Reading a nanobody interface on a bacterial DUF302 protein

The target is a bacterial DUF302 domain-containing protein, and the sequence used here may be just one domain of it. The binding site combines hydrophobic side chains on helices and loops with more polar ones on nearby strands.

Target sequence: MEQPDFSYTVTTARDFEAAVKAVEEATAAQGMKVQHVHDVQATLRSKGYDSDPLKIIEICNARYAHEVLAKDILISLMMPCKINVYVRDGKTYISALRPTMLAQFFPHARLEEVAREVDTKIRTIVEAAR

Starting nanobody (VHH): QLQLQESGPGLVKPSETLSLTCTVSGGSEEGEAIVDGWIRQPPGKGLEWIGHIDDLEITFYNPSLENRVTISVDTSKNQFSLKLSSVTAADTAVYYCARLDFFIIGNKLELKSYRGQGTLVTVSS

This is the structural model for those sequences.
Amino acid sequence: MEQPDFSYTVTTARDFEAAVKAVEEATAAQGMKVQHVHDVQATLRSKGYDSDPLKIIEICNARYAHEVLAKDILISLMMPCKINVYVRDGKTYISALRPTMLAQFFPHARLEEVAREVDTKIRTIVEAAR
Amino acid sequence: QLQLQESGPGLVKPSETLSLTCTVSGGSEEGEAIVDGWIRQPPGKGLEWIGHIDDLEITFYNPSLENRVTISVDTSKNQFSLKLSSVTAADTAVYYCARLDFFIIGNKLELKSYRGQGTLVTVSS
Repeated sequence: MEQPDFSYTVTTARDFEAAVKAVEEATAAQGMKVQHVHDVQATLRSKGYDSDPLKIIEICNARYAHEVLAKDILISLMMPCKINVYVRDGKTYISALRPTMLAQFFPHARLEEVAREVDTKIRTIVEAAR
Repeated sequence: QLQLQESGPGLVKPSETLSLTCTVSGGSEEGEAIVDGWIRQPPGKGLEWIGHIDDLEITFYNPSLENRVTISVDTSKNQFSLKLSSVTAADTAVYYCARLDFFIIGNKLELKSYRGQGTLVTVSS
């Protein structure tokens, strides 16, 4: 039985904020838009919890969104694609969920080609930002 | 089995706020994480994602709607809601609420999905 890796994760020598900026710049270079950046550490602090830095970077492309929504509406609950930057044990990580998981979760939607195309862009962004 | 049901007015006047509630009932399943969201389909058009909210109440919105949309959760009532402000005729659609439950079974991540039956909201004078 196969157990596919569901994420890309790399470490970077950049500090946390520099890594966030590098992801934003690499996203633009791939023709995708940073929609929002969520500061999860700040959110958890407001609820009384300590945590290490984590930012969720929403990235979007209208063509890809249009294409996948035509296939199954529930895919929208996993949109937009996200790239996370976080600190754990003093190391900065850049991590993204693999878009190819959509094909596994929605096998009837026949997403393999669009998922590979988006997966290539996401991997390029993560590697450029590391 | 978990069920989702939309409720709210079926007719909204232009410039007012569309407000819908989704009530979650039935099953007692608890995944490792959940995502609750809203989707719509205007008549004769494709489906449009509106937005969703996670366990930390972090919201993710469709950029085309983000300035007018608020999604919120009331866990004490097993409900989540949609508010869409400043509506026009272009906001007439069937609105659906939906949930994704994520489970870890062994060392695999699995998904269960649920969707309401939809409710037509008409924006008209």

Numbering runs sequentially along each chain and follows no antibody scheme. At the start, the binder's framework rests on target I73 and S76, and all three binding loops (CDRs) meet target L77. CDR2 also reaches the strands, while CDR3 covers target M78, F105 and F106. Every structure and outcome here is computed, not measured. Each variant is made from, and compared with, the best so far, called the working design.

Design 1. What does L to V at position 100, in CDR3, do? Result: It gives a poorer predicted binder and is dropped. Binder L100 lies against target L77 and M78, whereas the valine variant has no reliable pose, so contacts cannot explain the decline.

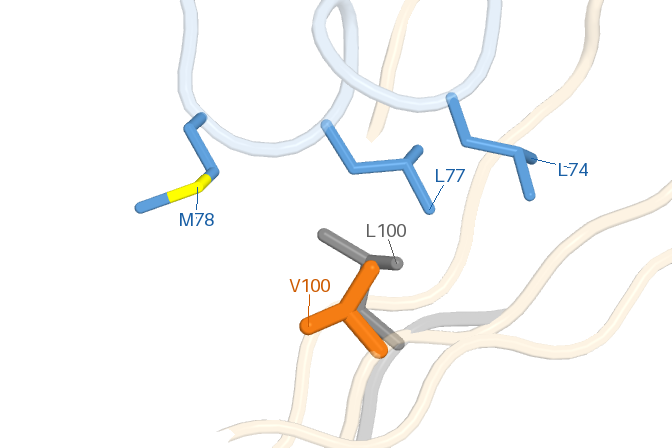
L to V at position 100 near target L74, L77 and M78, with the old side chain gray, the new one orange and target residues blue. Each close-up shows one of several predicted models, with close polar atoms joined by dashes; a bond that most other predictions lack is treated as absent in the text.

Design 2. How about H to Y at position 52 in CDR2, with A to W at position 98 in CDR3? Result: The pair scores far below the working design. Binder H52 touches target L77 and hydrogen-bonds to the target M79 backbone, while binder A98 grazes target L74 and L77. The variant cannot be placed confidently. Larger rings may crowd this patch, though neither edit is tested alone.

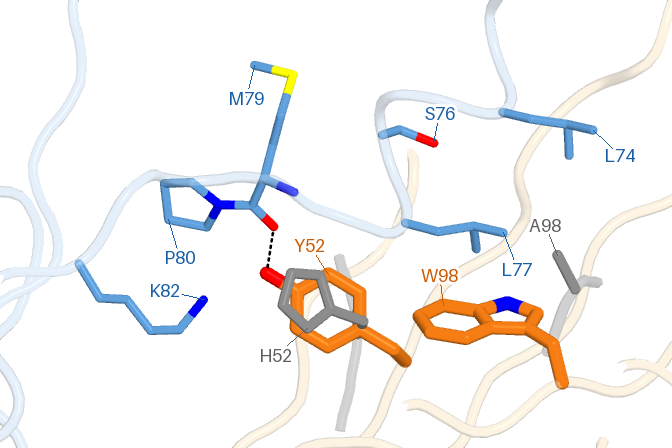
H to Y at position 52 and A to W at position 98, near target L74, L77 and M79.

Design 3. What follows from S to I at position 113, in CDR3? Result: This is a better predicted binder and becomes the working design. Serine only brushes target L74, but isoleucine settles against target F106. A nonpolar side chain plausibly suits that aromatic neighbor better than a small hydroxyl does.

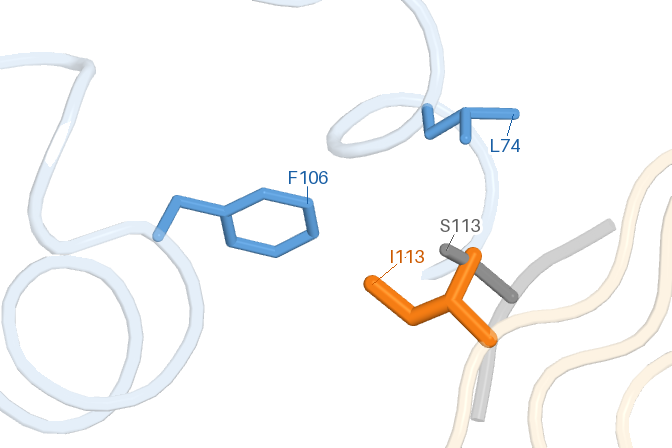
S to I at position 113, near target L74 and F106.

Design 4. What about L to A at position 100, in CDR3? Result: The variant is more likely to bind, by the model, and the edit is kept. Alanine retains target L77 but gives up M78. Binder F60 picks up target P80 and binder I113 picks up target L74, while binder F102 leaves target F105. A methyl group may let the surfaces settle in a way that leucine and valine do not, although valine was tried before position 113 changed.

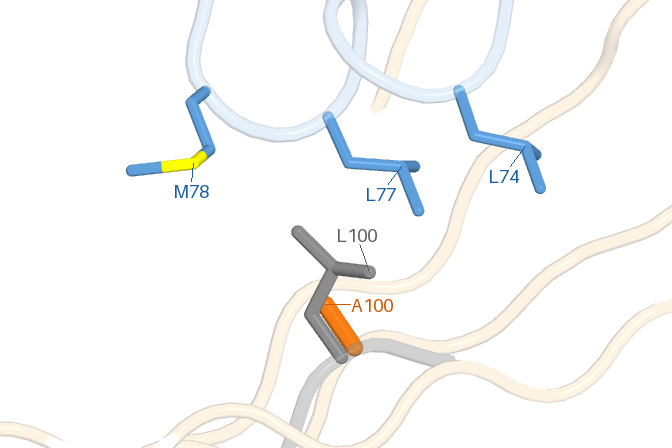
L to A at position 100, near target L74, L77 and M78.

Design 5. How does L to S at position 109, in CDR3, fare? Result: It scores below the working design. Leucine spans target F6 and F105, but serine reaches only F105. Binder N107 also loses its backbone hydrogen bond with target D5, though binder F102 regains target F105. Bridging the two rings probably takes a larger nonpolar side chain.

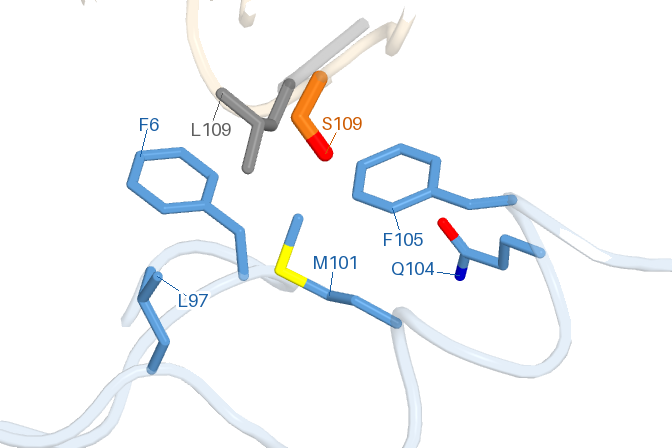
L to S at position 109, near target F6, M101 and F105.

Design 6. What happens with F to N at position 60, in CDR2? Result: A better predicted binder emerges, and the edit carries forward. Phenylalanine lies against target H38, E58, P80 and K82, a largely polar group. Asparagine instead hydrogen-bonds to target Q35 and E58, and binder L56 gains contact with target V40. The amide seems a closer chemical match for this surface.

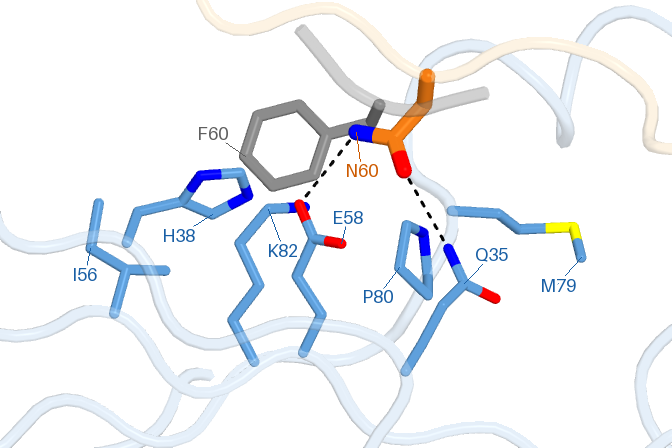
F to N at position 60, near target Q35, H38, E58, P80 and K82.

Design 7. What does G to Y at position 37, in CDR1, bring? Result: The model rates it far less likely to bind. Glycine makes only glancing contact with target L77, and the tyrosine variant has no dependable pose. There may be no room for a ring here.

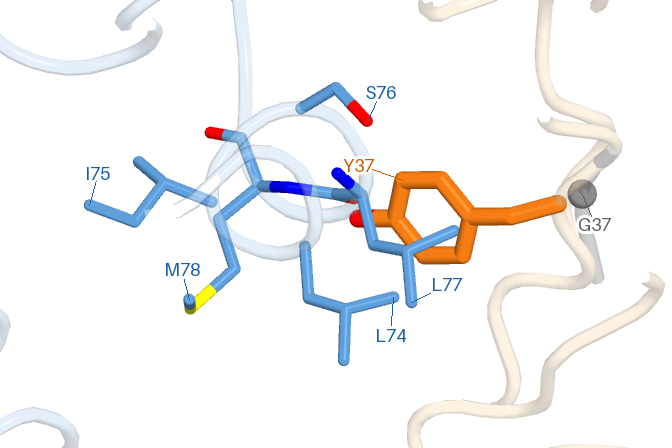
G to Y at position 37, overlaid on the earlier pose near target S76, L77 and M78.

Design 8. And R to G at position 99, in CDR3? Result: It falls far below the working design. Both residues merely skim target L77, so the contact changes lie elsewhere. Binder N60, I104 and N107 lose target Q35, F6 and P4 respectively, while binder I113 gains target L77. Arginine may support a loop shape that flexible glycine cannot hold.

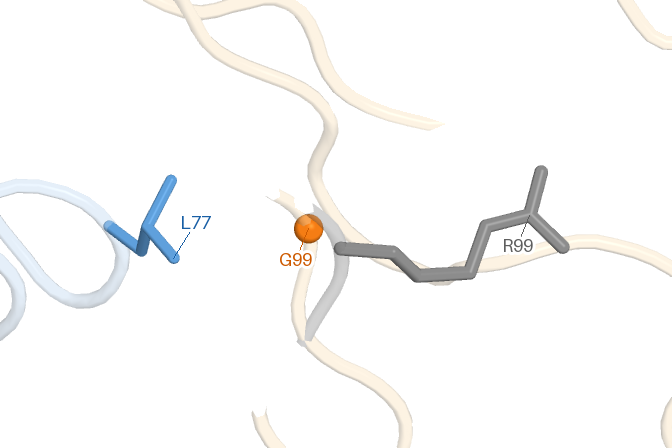
R to G at position 99, near target L77.

Design 9. What comes of H to I at position 52 in CDR2, with A to L at position 98 in CDR3? Result: This is a far poorer predicted binder. Binder H52 now hydrogen-bonds to the backbone of target S76 and M79, which an isoleucine side chain cannot do. Leucine adds bulk where alanine grazes target L74 and L77. The pose is uncertain, and either edit could be responsible.

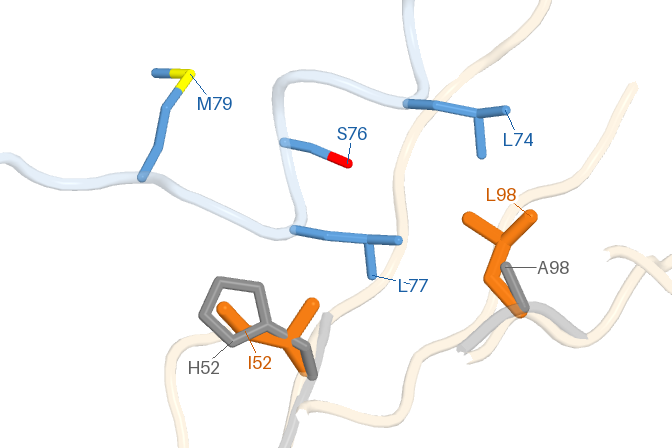
H to I at position 52 and A to L at position 98, overlaid on the earlier pose near target L74, S76, L77 and M79.

Design 10. How does N to V at position 107, in CDR3, compare? Result: It scores far below the working design. Asparagine rests on target P4, and the valine variant finds no convincing placement. Valine's branching might disfavor the loop's local shape, but the contacts do not establish a cause.

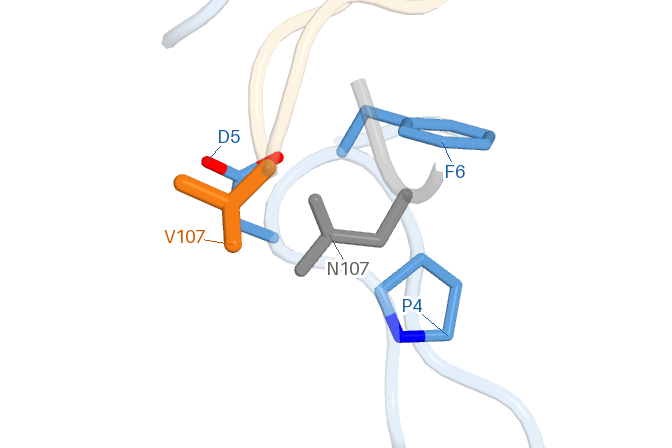
N to V at position 107, overlaid on the earlier pose near target P4, D5 and F6.

Design 11. What about N to K at position 60, in CDR2? Result: By the model, binding becomes far less likely. Asparagine hydrogen-bonds to target Q35 and E58, while the lysine variant has no trustworthy pose. Lysine could in principle pair with that glutamate, so its length and geometry may matter more than its charge.

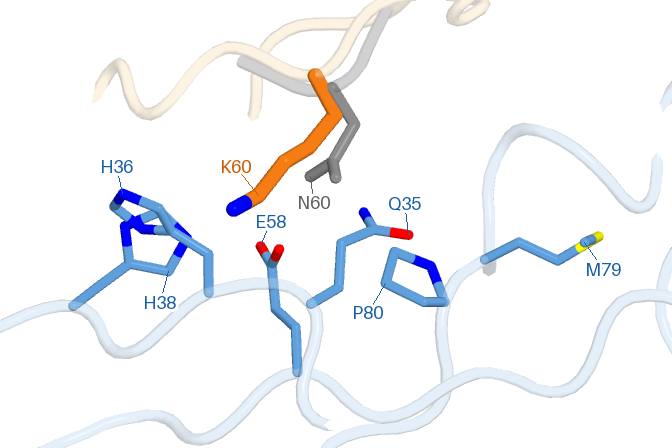
N to K at position 60, overlaid on the earlier pose near target Q35, H38 and E58.

Design 12. What do E to R at position 29 and D to R at position 36, both in CDR1, do together? Result: They score above the working design, and both are kept. Position 29 makes no lasting target contact before or after, and position 36 only brushes target L77 either way. Binder I113 loses target L74. These contacts do not explain the gain, and neither edit can be credited alone.

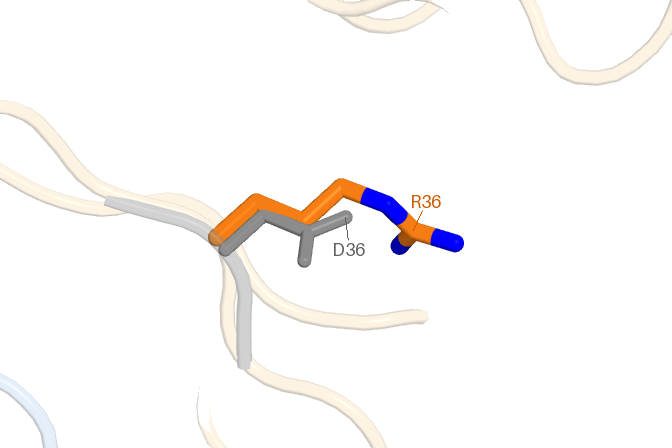
D to R at position 36, with no target residue close enough to draw.

Design 13. How about I to K at position 58 in CDR2, with K to V at position 108 in CDR3? Result: The pair makes a far poorer predicted binder. Binder I58 lies against target H38, and binder K108 forms a salt bridge with target D5. The variant's placement is unresolved. Valine cannot make that bridge, and lysine may pack less well than isoleucine, but the effects cannot be separated.

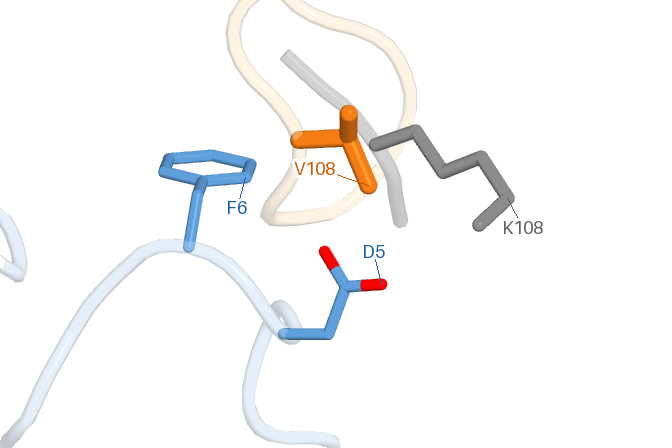
K to V at position 108, overlaid on the earlier pose near target D5 and F6.

Design 14. What follows from L to H at position 56 in CDR2, with F to I at position 102 in CDR3? Result: The variant scores far below the working design. Histidine loses leucine's contact with target V40, while isoleucine keeps phenylalanine's contact with target M78. Binder L111 gains target M78, but binder N60 loses its bond to target Q35. A loosened CDR2 is one possible cause, though neither edit is isolated.

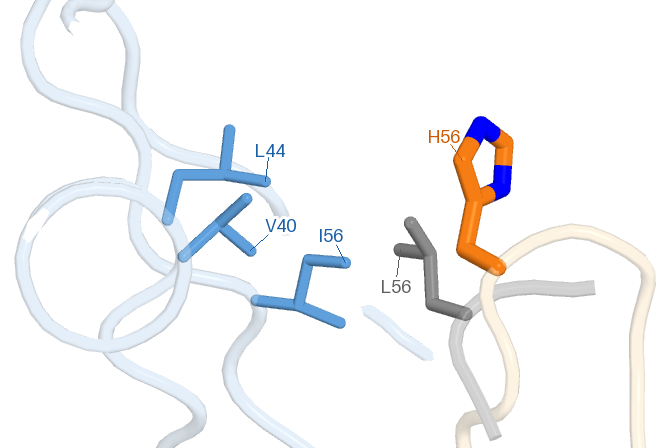
L to H at position 56, near target V40, L44 and I56.

Design 15. What does I to Y at position 58, in CDR2, do? Result: Predicted binding is about the same, so isoleucine stays. Tyrosine keeps target H38, adds V40 and T43, and hydrogen-bonds to T43. Binder L111 and I113 gain target M78 and L74 respectively. However, binder E57 loses its salt bridge to target K47, and binder I104 and N107 part from target F6 and D5. The gains and losses appear to cancel.

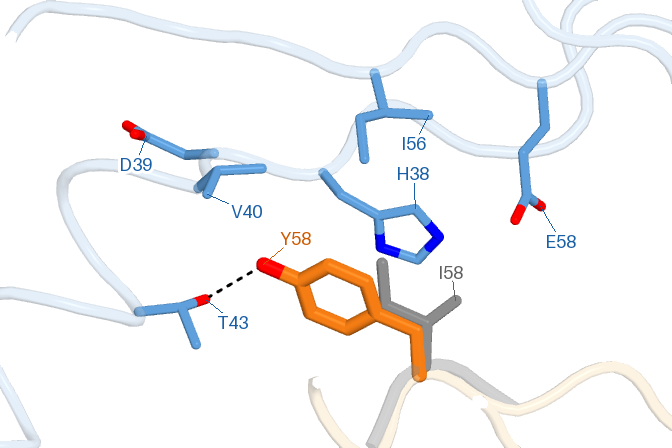
I to Y at position 58, near target H38, V40 and T43.

Design 16. How does G to P at position 31, in CDR1, fare? Result: It scores roughly level with the working design and is not adopted. Neither residue steadily touches the target, although binder L111 and I113 again gain target M78 and L74. This spot seems to tolerate a stiffer backbone.

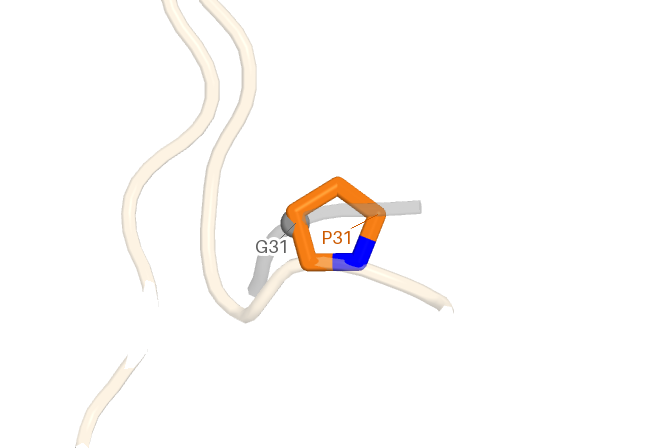
G to P at position 31, with no target residue close enough to draw.

The best of the series is design 12, a far better predicted binder than the start. It carries R29, R36, N60, A100 and I113, and its interface is modeled with confidence.

Final sequence: QLQLQESGPGLVKPSETLSLTCTVSGGSREGEAIVRGWIRQPPGKGLEWIGHIDDLEITNYNPSLENRVTISVDTSKNQFSLKLSSVTAADTAVYYCARADFFIIGNKLELKIYRGQGTLVTVSS

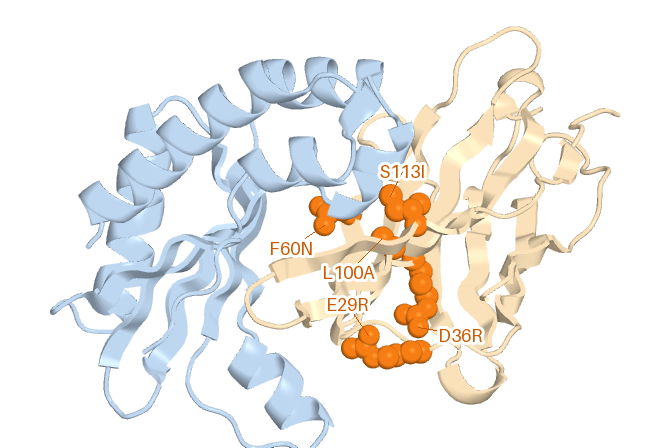
The whole final complex, with the target pale blue, the binder pale orange and side chains that differ from the start as orange spheres.

So what does this target want? The predictions favor nonpolar cover over its helical patch: binder I39, L47 and W49 on target I73, binder V35 and a small A100 on target L77, and binder F102 on target M78. They also favor sizable hydrophobic side chains at binder positions 104, 109, 111 and 113, facing the rings of target F6, F105 and F106. Binder L56 and I58 cover target V40 and H38, with tyrosine tolerated at 58.

Among polar contacts, the predictions prefer asparagine to phenylalanine or lysine at binder position 60, opposite target Q35 and E58. The best model also has binder H52 and N107 bonding to the target backbone, and binder E57 and K108 pairing with target K47 and D5.

The predictions disfavor a bulky ring at binder position 37, glycine at 99, valine at 100 or 107, and serine at 109. The paired edits tried at 52 and 98, 58 and 108, and 56 and 102 also fare badly, although those warnings apply only to the combinations.